The target is the protein required for attachment to host cells, from Marinilabiliaceae: MKRQVGIWMNTNRAVLVSLMDGKEEQIQTIESLVEQRAHNPREAKPGSRTGTVLVDVNKKMKQRKNQQLREFYEKVIHSINPDTSEIYIFGPSNAKKHFEKELKKHAHFCSVKLETETADKMTHPQMIAQVKKHFQHNGHKS

The starting design is a 64-residue minibinder: SEEDEDDDDYTPEEYAAKLRKMGEFMRAFYGGASKEEVDRRHSEYKRLAAEFRAKRRARRRARQ

In silico complex, binder last:
């Protein structure tokens, strides 16, 4: 018996389609909590800040966003059944590359059979079909 | 930038064609068509989607 997971992802969301021997559909959706706006209710006031202060603020905001993205990837990784032998990652963004890097840091998954593919956004039924097709080894009678 | 997630730059015709090809794949897969037919329809969709991503990139470059 083989446990398989297809993961459609971008930086905001991951949809895990879990299979066993190409069957047993289970869908999990994990949302990213990455902040997209500065937490400042007032408009910025240009001209009163030094360039050093502006650079420091931007650096801290980028560091915070990167930490939130890593936390999101960890949450997704911890949702994968540890007995999973094959992982298929697809989606529209560079998130696939960053997620793959984080995944390989985990001993359970460093040698897992892994494939990635660029794909447009799609609905859950479309994701299921693509994942099942990817892991399909047996023909079926029609 | 080539892997930009902005789907709003597809033309209505491109979007409709992508949806039509995805629908053909979905109907074949869930309708129990042969593996060869399912693979063919899925490959057609993927080829079309890649073509439209390339056209979208070209349009974005022309606007700059």
């Amino acid at each position: 018996m083989k446990r398989q997971v297809g993961i459609w992802m971008n930086t905001n969301r991951a949809v895990l389609v879990s299979l066993m021997d190409g069957k047993e559909e289970q869908i999990q959706t994990i949302e990213s909590l990455v902040e997209q706006r500065a937490h400042n209710p007032r408009e910025a006031k240009p001209g009163s800040r030094t360039g050093t202060v502006l650079v420091d603020v931007n650096k801290k905001m980028k560091q915070r966003k990167n930490q939130q993205l890593r936390e999101f990837y960890e949450k997704v990784i911890h949702s994968i059944n540890p007995d999973t032998s094959e992982i298929y990652i697809f989606g529209p963004s560079n998130a696939k590359k960053h997620f793959e890097k984080e995944l390989k840091k985990h001993a359970h998954f460093c040698s897992v059979k892994l494939e990635t593919e660029t794909a447009d956004k799609m609905t859950h039924p479309q994701m299921i079909a693509q994942v099942k097709k990817h892991f399909q080894h047996n023909g079926h009678k029609s | 930038s080539e892997e930009d997630e902005d789907d709003d730059d597809y033309t209505p015709e491109e979007y409709a064609a992508k949806l039509r090809k995805m629908g053909e794949f979905m109907r074949a897969f869930y309708g129990g068509a042969s593996k060869e037919e399912v693979d063919r329809r899925h490959s057609e969709y993927k080829r079309l989607a890649a073509e439209f991503r390339a056209k979208r990139r070209a349009r974005r470059r022309a606007r700059q």

The site centres on a helical stretch of the target from Pro125 to His137, beside a strand and loop running from Glu117 to Lys121. The binder meets it with two helices, preceded by an acidic loop. Every structure and every effect on binding described here is computed, not measured.

## Candidate 1

Binder Ser34 sits in a loop without a steady partner, while Arg53, on helix 2, rests against target Thr118 and forms a salt bridge with target Asp120. What do Ser34→Met and Arg53→Val do?

They are predicted to be very harmful, leaving no reliable binding pose. Valine is short and uncharged, so the lost salt bridge is a likely cause.

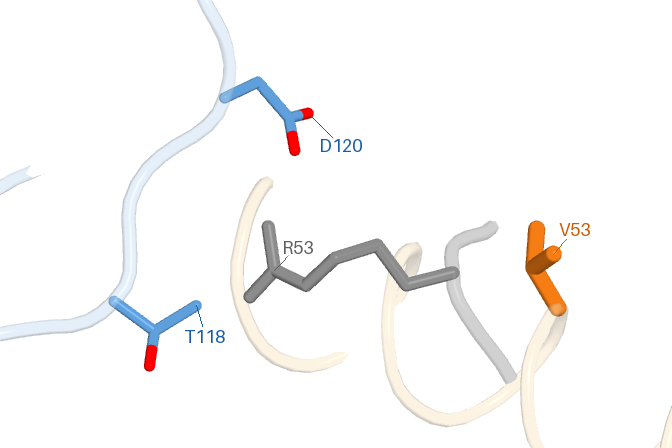
Arg53→Val overlaid on the earlier pose, with the old side chain gray, the new one orange, and target Thr118 and Asp120 blue. Only one of the repeated predictions is pictured each time, with dashes for its possible hydrogen bonds; the text follows the consensus of the predictions, so the two can differ.

## Candidate 2

In the binder's opening loop, Asp7 touches target Lys121 and lies near the like-charged target Asp120. Phe25, on helix 1, packs against target Ala129 and Lys133. How do Asp7→Met and Phe25→Tyr fare?

This pair is predicted to be severely harmful, and the binder's placement becomes uncertain. Tyrosine's extra hydroxyl may fit poorly against the target helix, though neither mutation is tested alone.

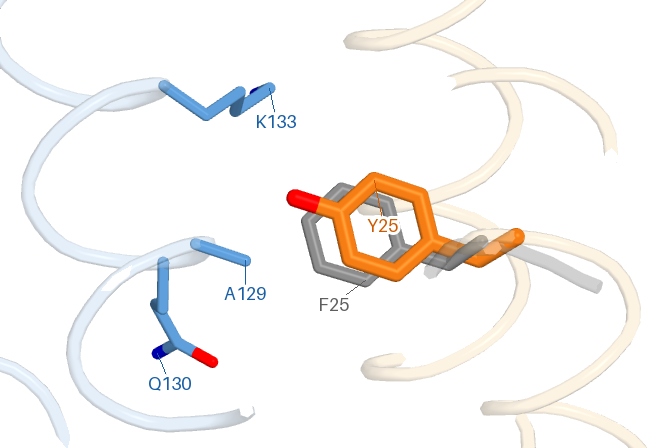
Phe25→Tyr, shown with target Ala129, Gln130 and Lys133.

## Candidate 3

Binder Phe29, on helix 1, lies against target Ala129 and Lys132, while loop residue Gly32 has no regular contact. What follows from Phe29→His and Gly32→Gln?

A strongly harmful effect is predicted, with no dependable complex. Histidine is smaller and more polar than phenylalanine, and replacing glycine may also strain the loop.

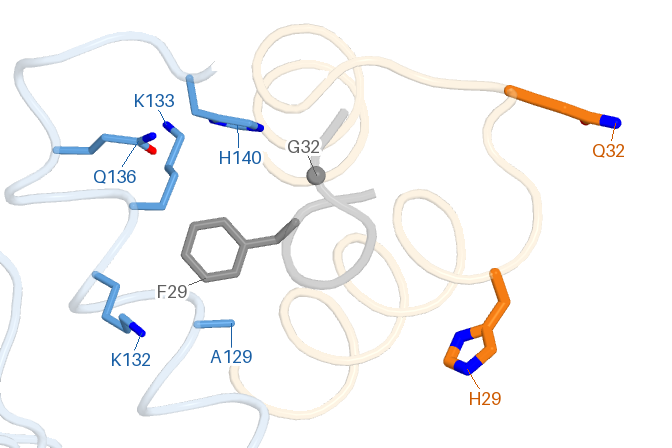
Phe29→His and Gly32→Gln, with target Ala129, Lys132, Lys133, Gln136 and His140.

## Candidate 4

Binder Met22, on helix 1, touches target Gln126, Asp7 neighbours target Asp120 and Lys121, and Gly32 has no steady partner. What happens with Asp7→Trp, Met22→Asn and Gly32→Tyr?

The trio is predicted to be very harmful, and no clear pose emerges. Asparagine may lack methionine's nonpolar reach, but either bulky new ring could also contribute.

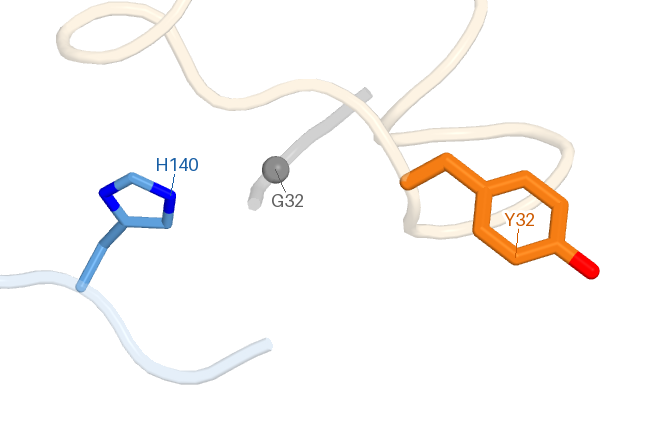
Gly32→Tyr, shown with target His140.

## Candidate 5

What about Met22→Leu, at the binder's contact with target Gln126, together with Gly32→Ala in the loop?

Even these modest changes are predicted to be highly harmful, leaving the binding mode unresolved. The contact may need methionine's flexible, unbranched chain, or the loop may need backbone angles that favor glycine.

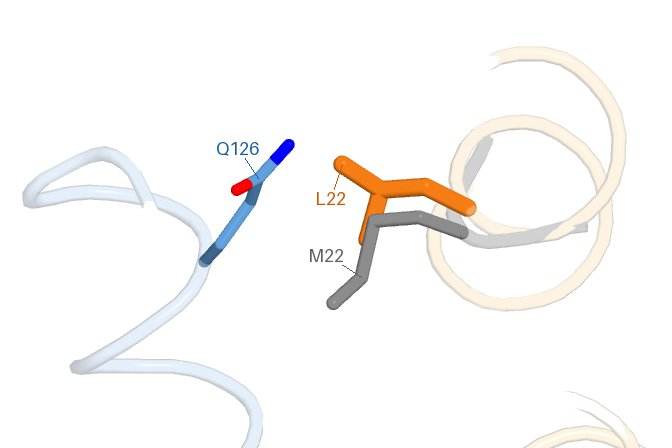
Met22→Leu, shown with target Gln126.

## Candidate 6

Binder Glu5, in the opening loop, touches target Pro92 and Ser93. Phe29 covers target Ala129 and Lys132, and Tyr45, on helix 2, grazes target Asp120. How do Glu5→Asp, Phe29→Asn and Tyr45→Leu fare?

Together they are predicted to be very harmful, with no convincing pose. All three side chains shrink, and losing the Phe29 ring plausibly removes important packing.

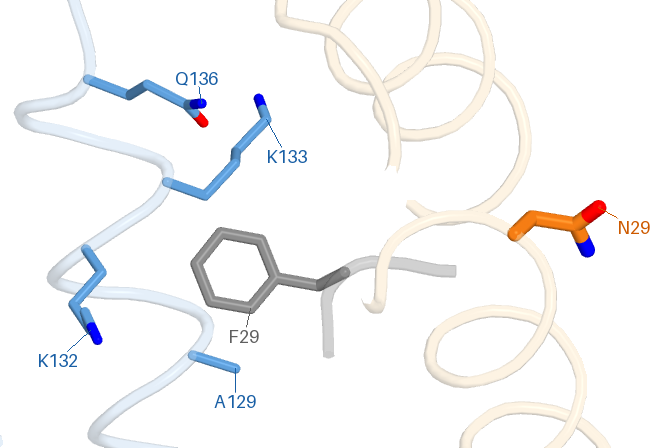
Phe29→Asn, with target Ala129, Lys132, Lys133 and Gln136.

## Candidate 7

Binder Asp7 lies by target Asp120 and Lys121, while Lys46, on helix 2, forms a salt bridge with target Glu117. What do Asp7→Tyr and Lys46→Asn do?

They are predicted to be helpful, and both enter the best design so far. Tyr7 has no steady contact, and Asn46 only brushes target Glu117. Binder Lys18 and Arg53 gain packing against target Asp120, and Phe25 against target Gln130, although Tyr30 loses its hydrogen bond to the backbone of target Pro125. Relief of charge repulsion near target Asp120 may outweigh the lost bonds.

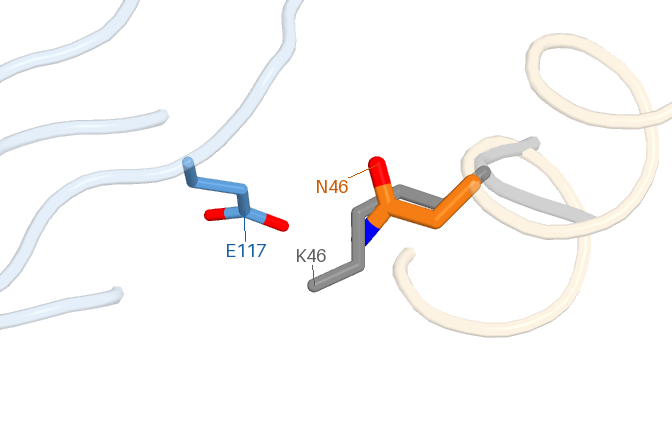
Lys46→Asn, shown with target Glu117.

## Candidate 8

Binder Asp6, in the opening loop, hydrogen-bonds to target Asn10. On helix 1, Met26 meets target Pro125 and Gln126, and Phe29 now spans target Ala129, Lys132, Lys133 and Gln136. What comes of Asp6→Trp, Met26→Tyr and Phe29→Asn?

Against the best design so far, the set is predicted to be severely harmful. The binder cannot be placed reliably, perhaps because a hydrogen bond and nonpolar packing are disturbed together.

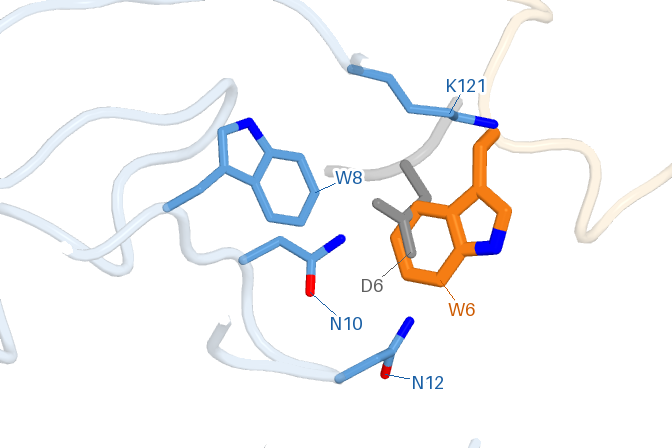
Asp6→Trp, with target Trp8, Asn10, Asn12 and Lys121.

## Candidate 9

On binder helix 2, His42 touches target Gln130 and Lys133 and hydrogen-bonds to the former. Ser43 has no steady partner, and Asn46 grazes target Glu117. What follows from His42→Phe, Ser43→Asp and Asn46→Lys?

A helpful effect is predicted, so all three carry forward. Phe42 keeps the packing without the hydrogen bond, Asp43 makes no regular contact, and Lys46 restores the salt bridge to target Glu117. Binder Val38 gains packing against target Lys133, while Lys18 and Phe25 lose the packing they gained in candidate 7. The restored bridge is a plausible reason, though its share cannot be separated.

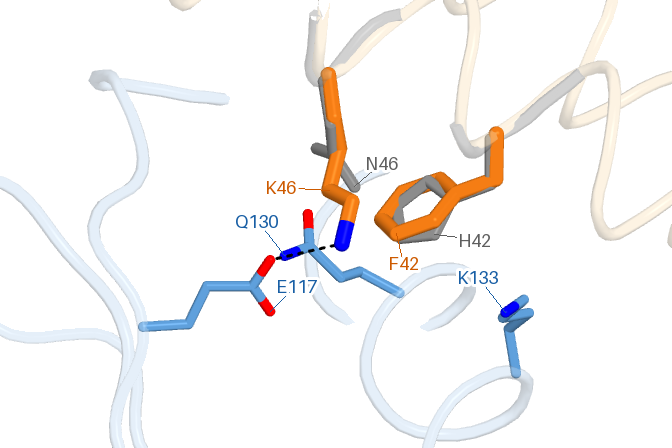
His42→Phe and Asn46→Lys, with target Glu117, Gln130 and Lys133.

## Candidate 10

Binder Met22 rests on target Gln126, and Ala49, on helix 2, just reaches target Asp120. How do Met22→Thr and Ala49→Arg fare?

The pair is predicted to be very harmful and yields no trustworthy pose. Short, branched threonine may fail to replace methionine, and arginine may crowd the interface despite its suitable charge.

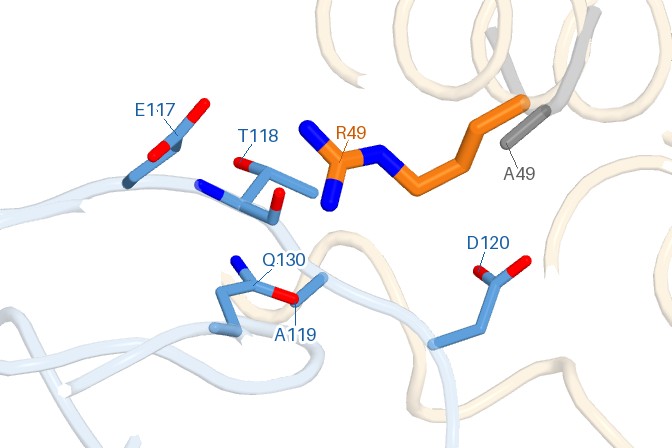
Ala49→Arg, with target Glu117, Thr118, Ala119, Asp120 and Gln130.

## Candidate 11

Binder Met26 now covers target Pro125, Gln126 and Ala129, while Phe29 lies along target Lys132 and Lys133. What do Met26→Leu and Phe29→Glu do?

They are predicted to be strongly harmful, leaving the complex ill defined. Glutamate complements lysine's charge, but these lysines may chiefly offer their carbon chains as a surface for a ring. Leucine's branching could also fit poorly.

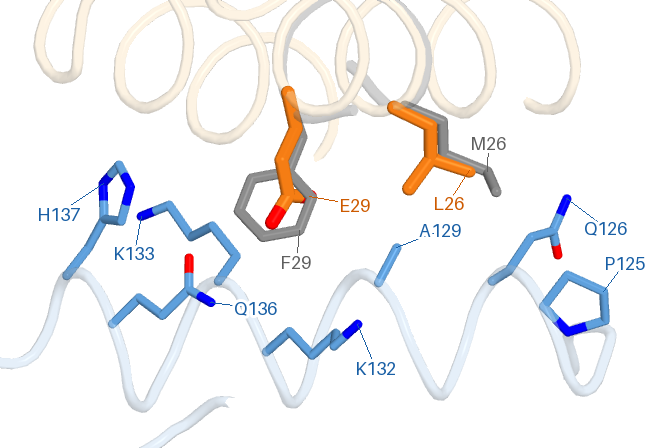
Met26→Leu and Phe29→Glu, with target residues including Pro125, Gln126, Ala129, Lys132 and Lys133.

## Candidate 12

Binder Asp4, in the opening loop, skims target Pro92 and Asn94, while Val38, on helix 2, sits against target Lys133 and His137. What happens with Asp4→Thr and Val38→Glu?

The result is predicted to be very harmful, with no settled pose. Glutamate may spoil a compact nonpolar contact while placing another negative charge beside binder Asp39.

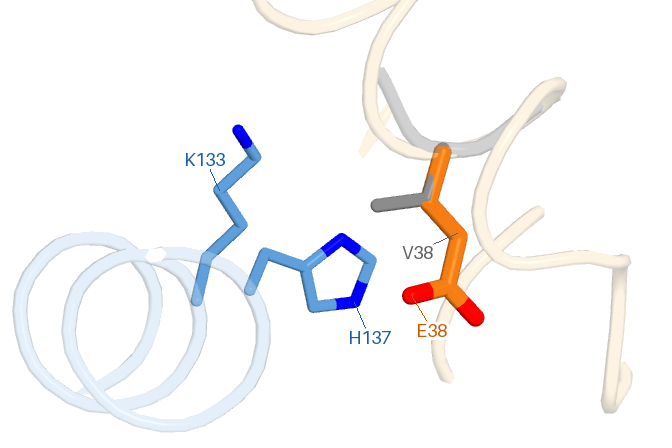
Val38→Glu, shown with target Lys133 and His137.

## Candidate 13

Binder Phe25 contacts target Ala129 and Lys133, and Met26 contacts target Pro125, Gln126 and Ala129. What comes of Phe25→Ile and Met26→Tyr?

Moving the ring along by one position is predicted to be highly harmful, and no reliable arrangement remains. Side-chain shape probably matters here as well as hydrophobicity.

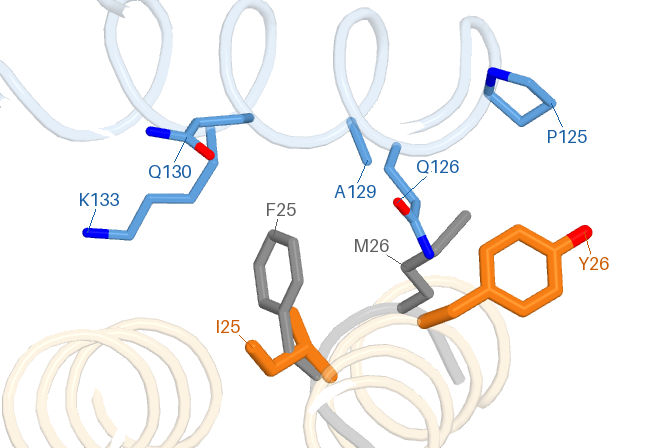
Phe25→Ile and Met26→Tyr, with target Pro125, Gln126, Ala129, Gln130 and Lys133.

## Candidate 14

Binder Glu2, in the opening loop, has no steady partner. Tyr30, on helix 1, touches target Ala129, and Arg53 packs against target Thr118 and Asp120, pairing with the latter's charge. How do Glu2→Tyr, Tyr30→Leu and Arg53→His fare?

They are predicted to be very harmful. The pose shifts, Tyr2 brushes target Thr11, and neither Leu30 nor His53 holds a contact. Binder Glu3 gains a hydrogen bond to target Asn94 and Phe29 regains target Ala129, apparently too little to replace the lost packing and salt bridge.

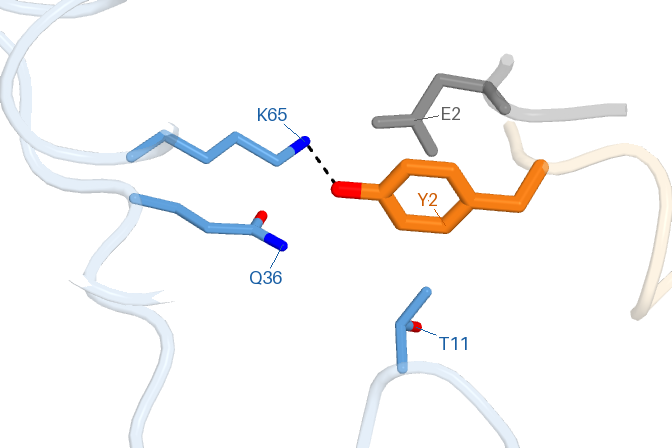
Glu2→Tyr, with target Thr11, Gln36 and Lys65.

## Candidate 15

Binder Tyr15, on helix 1, makes no regular contact, while Phe42 lies against target Gln130 and Lys133. What follows from Tyr15→Glu and Phe42→His?

This pair is predicted to be helpful and joins the best design so far. His42 keeps both contacts and adds a hydrogen bond to target Lys133, while binder Phe25 regains target Gln130. A ring that can hydrogen-bond may suit these polar neighbours. Glu15 has no steady contact to explain any part it plays.

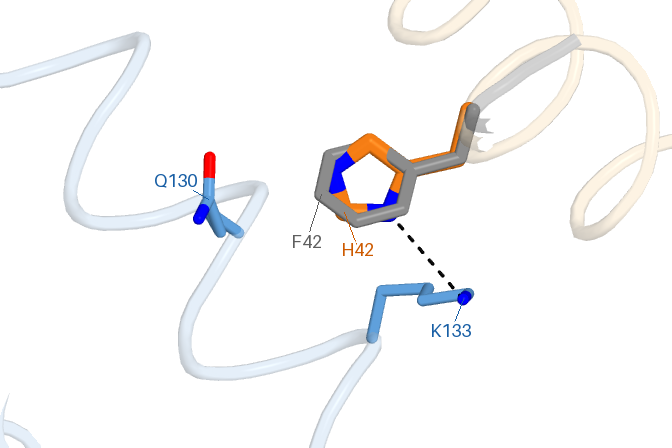
Phe42→His, shown with target Gln130 and Lys133.

## Candidate 16

Binder Phe25 covers target Ala129, Gln130 and Lys133. His42 touches the latter two and hydrogen-bonds to the lysine. What do Phe25→Leu and His42→Glu do?

A severely harmful effect is predicted, with the binder's position left uncertain. Removing both rings probably costs flat packing surfaces that a possible charge pair cannot replace.

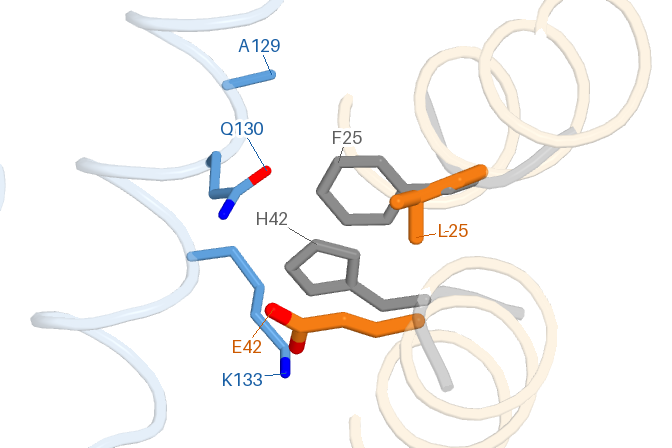
Phe25→Leu and His42→Glu, with target Ala129, Gln130 and Lys133.

## Candidate 17

Binder Phe29 meets target Lys132, Lys133 and Gln136. Asp39, on helix 2, forms a salt bridge with target Lys133 and a hydrogen bond with target His137. What happens with Phe29→His and Asp39→Leu?

The combination is predicted to be very harmful, giving no dependable pose. Leucine can make neither polar bond, and histidine may pack less well than phenylalanine.

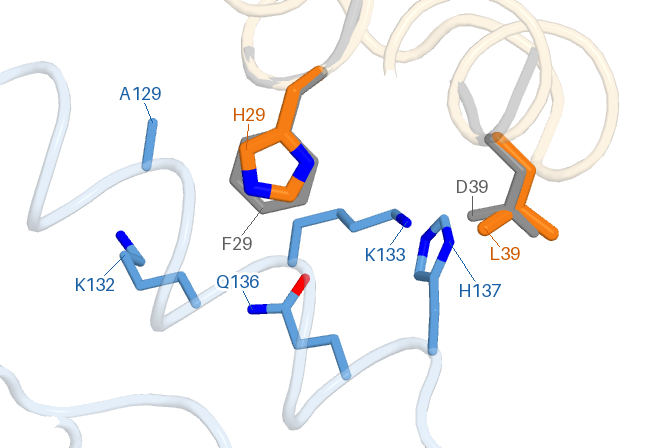
Phe29→His and Asp39→Leu, with target Ala129, Lys132, Lys133, Gln136 and His137.

## The final design

The best design overall is candidate 15: SEEDEDYDDYTPEEEAAKLRKMGEFMRAFYGGASKEEVDRRHDEYKRLAAEFRAKRRARRRARQ

It differs from the start by Asp7→Tyr, Tyr15→Glu and Ser43→Asp, and is predicted to be far better, with a confidently modelled interface. None of the three new residues touches the target steadily, so direct contacts do not explain the gain. Reduced repulsion near target Asp120 may contribute.

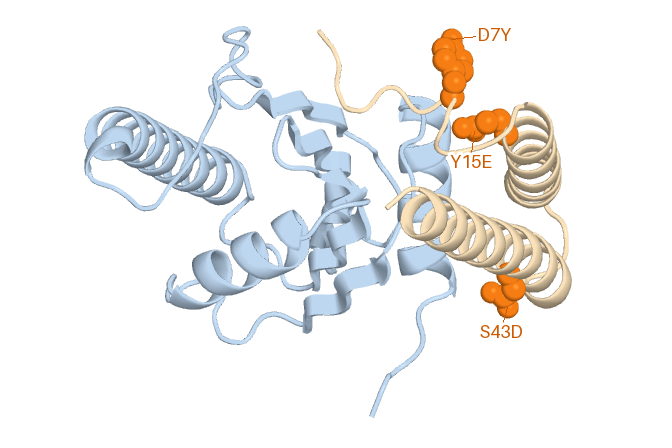
The final complex, with the target pale blue, the binder pale orange, and side chains that differ from the start as orange spheres.

## What this target wants

The predictions favor a largely nonpolar face on binder helix 1 against the target helix: flexible methionines at 22 and 26, phenylalanines at 25 and 29, and tyrosine at 30. On helix 2, they favor compact Val38, acidic Asp39 and a hydrogen-bonding ring at His42, all gathered around target Lys133.

The target's acidic patch is best met by positive or hydrogen-bonding groups. Binder Lys46 pairs with target Glu117, while binder Lys18 and Arg53 form salt bridges with target Asp120, which also hydrogen-bonds to binder Tyr10.

Because mutations always come in groups, lessons about single positions remain inferences. With that caution, the predictions favor avoiding an acid at binder position 7, keeping Gly32 and Arg53, and neither reshaping the helix 1 face nor trading packing residues for glutamate merely because a target lysine is near.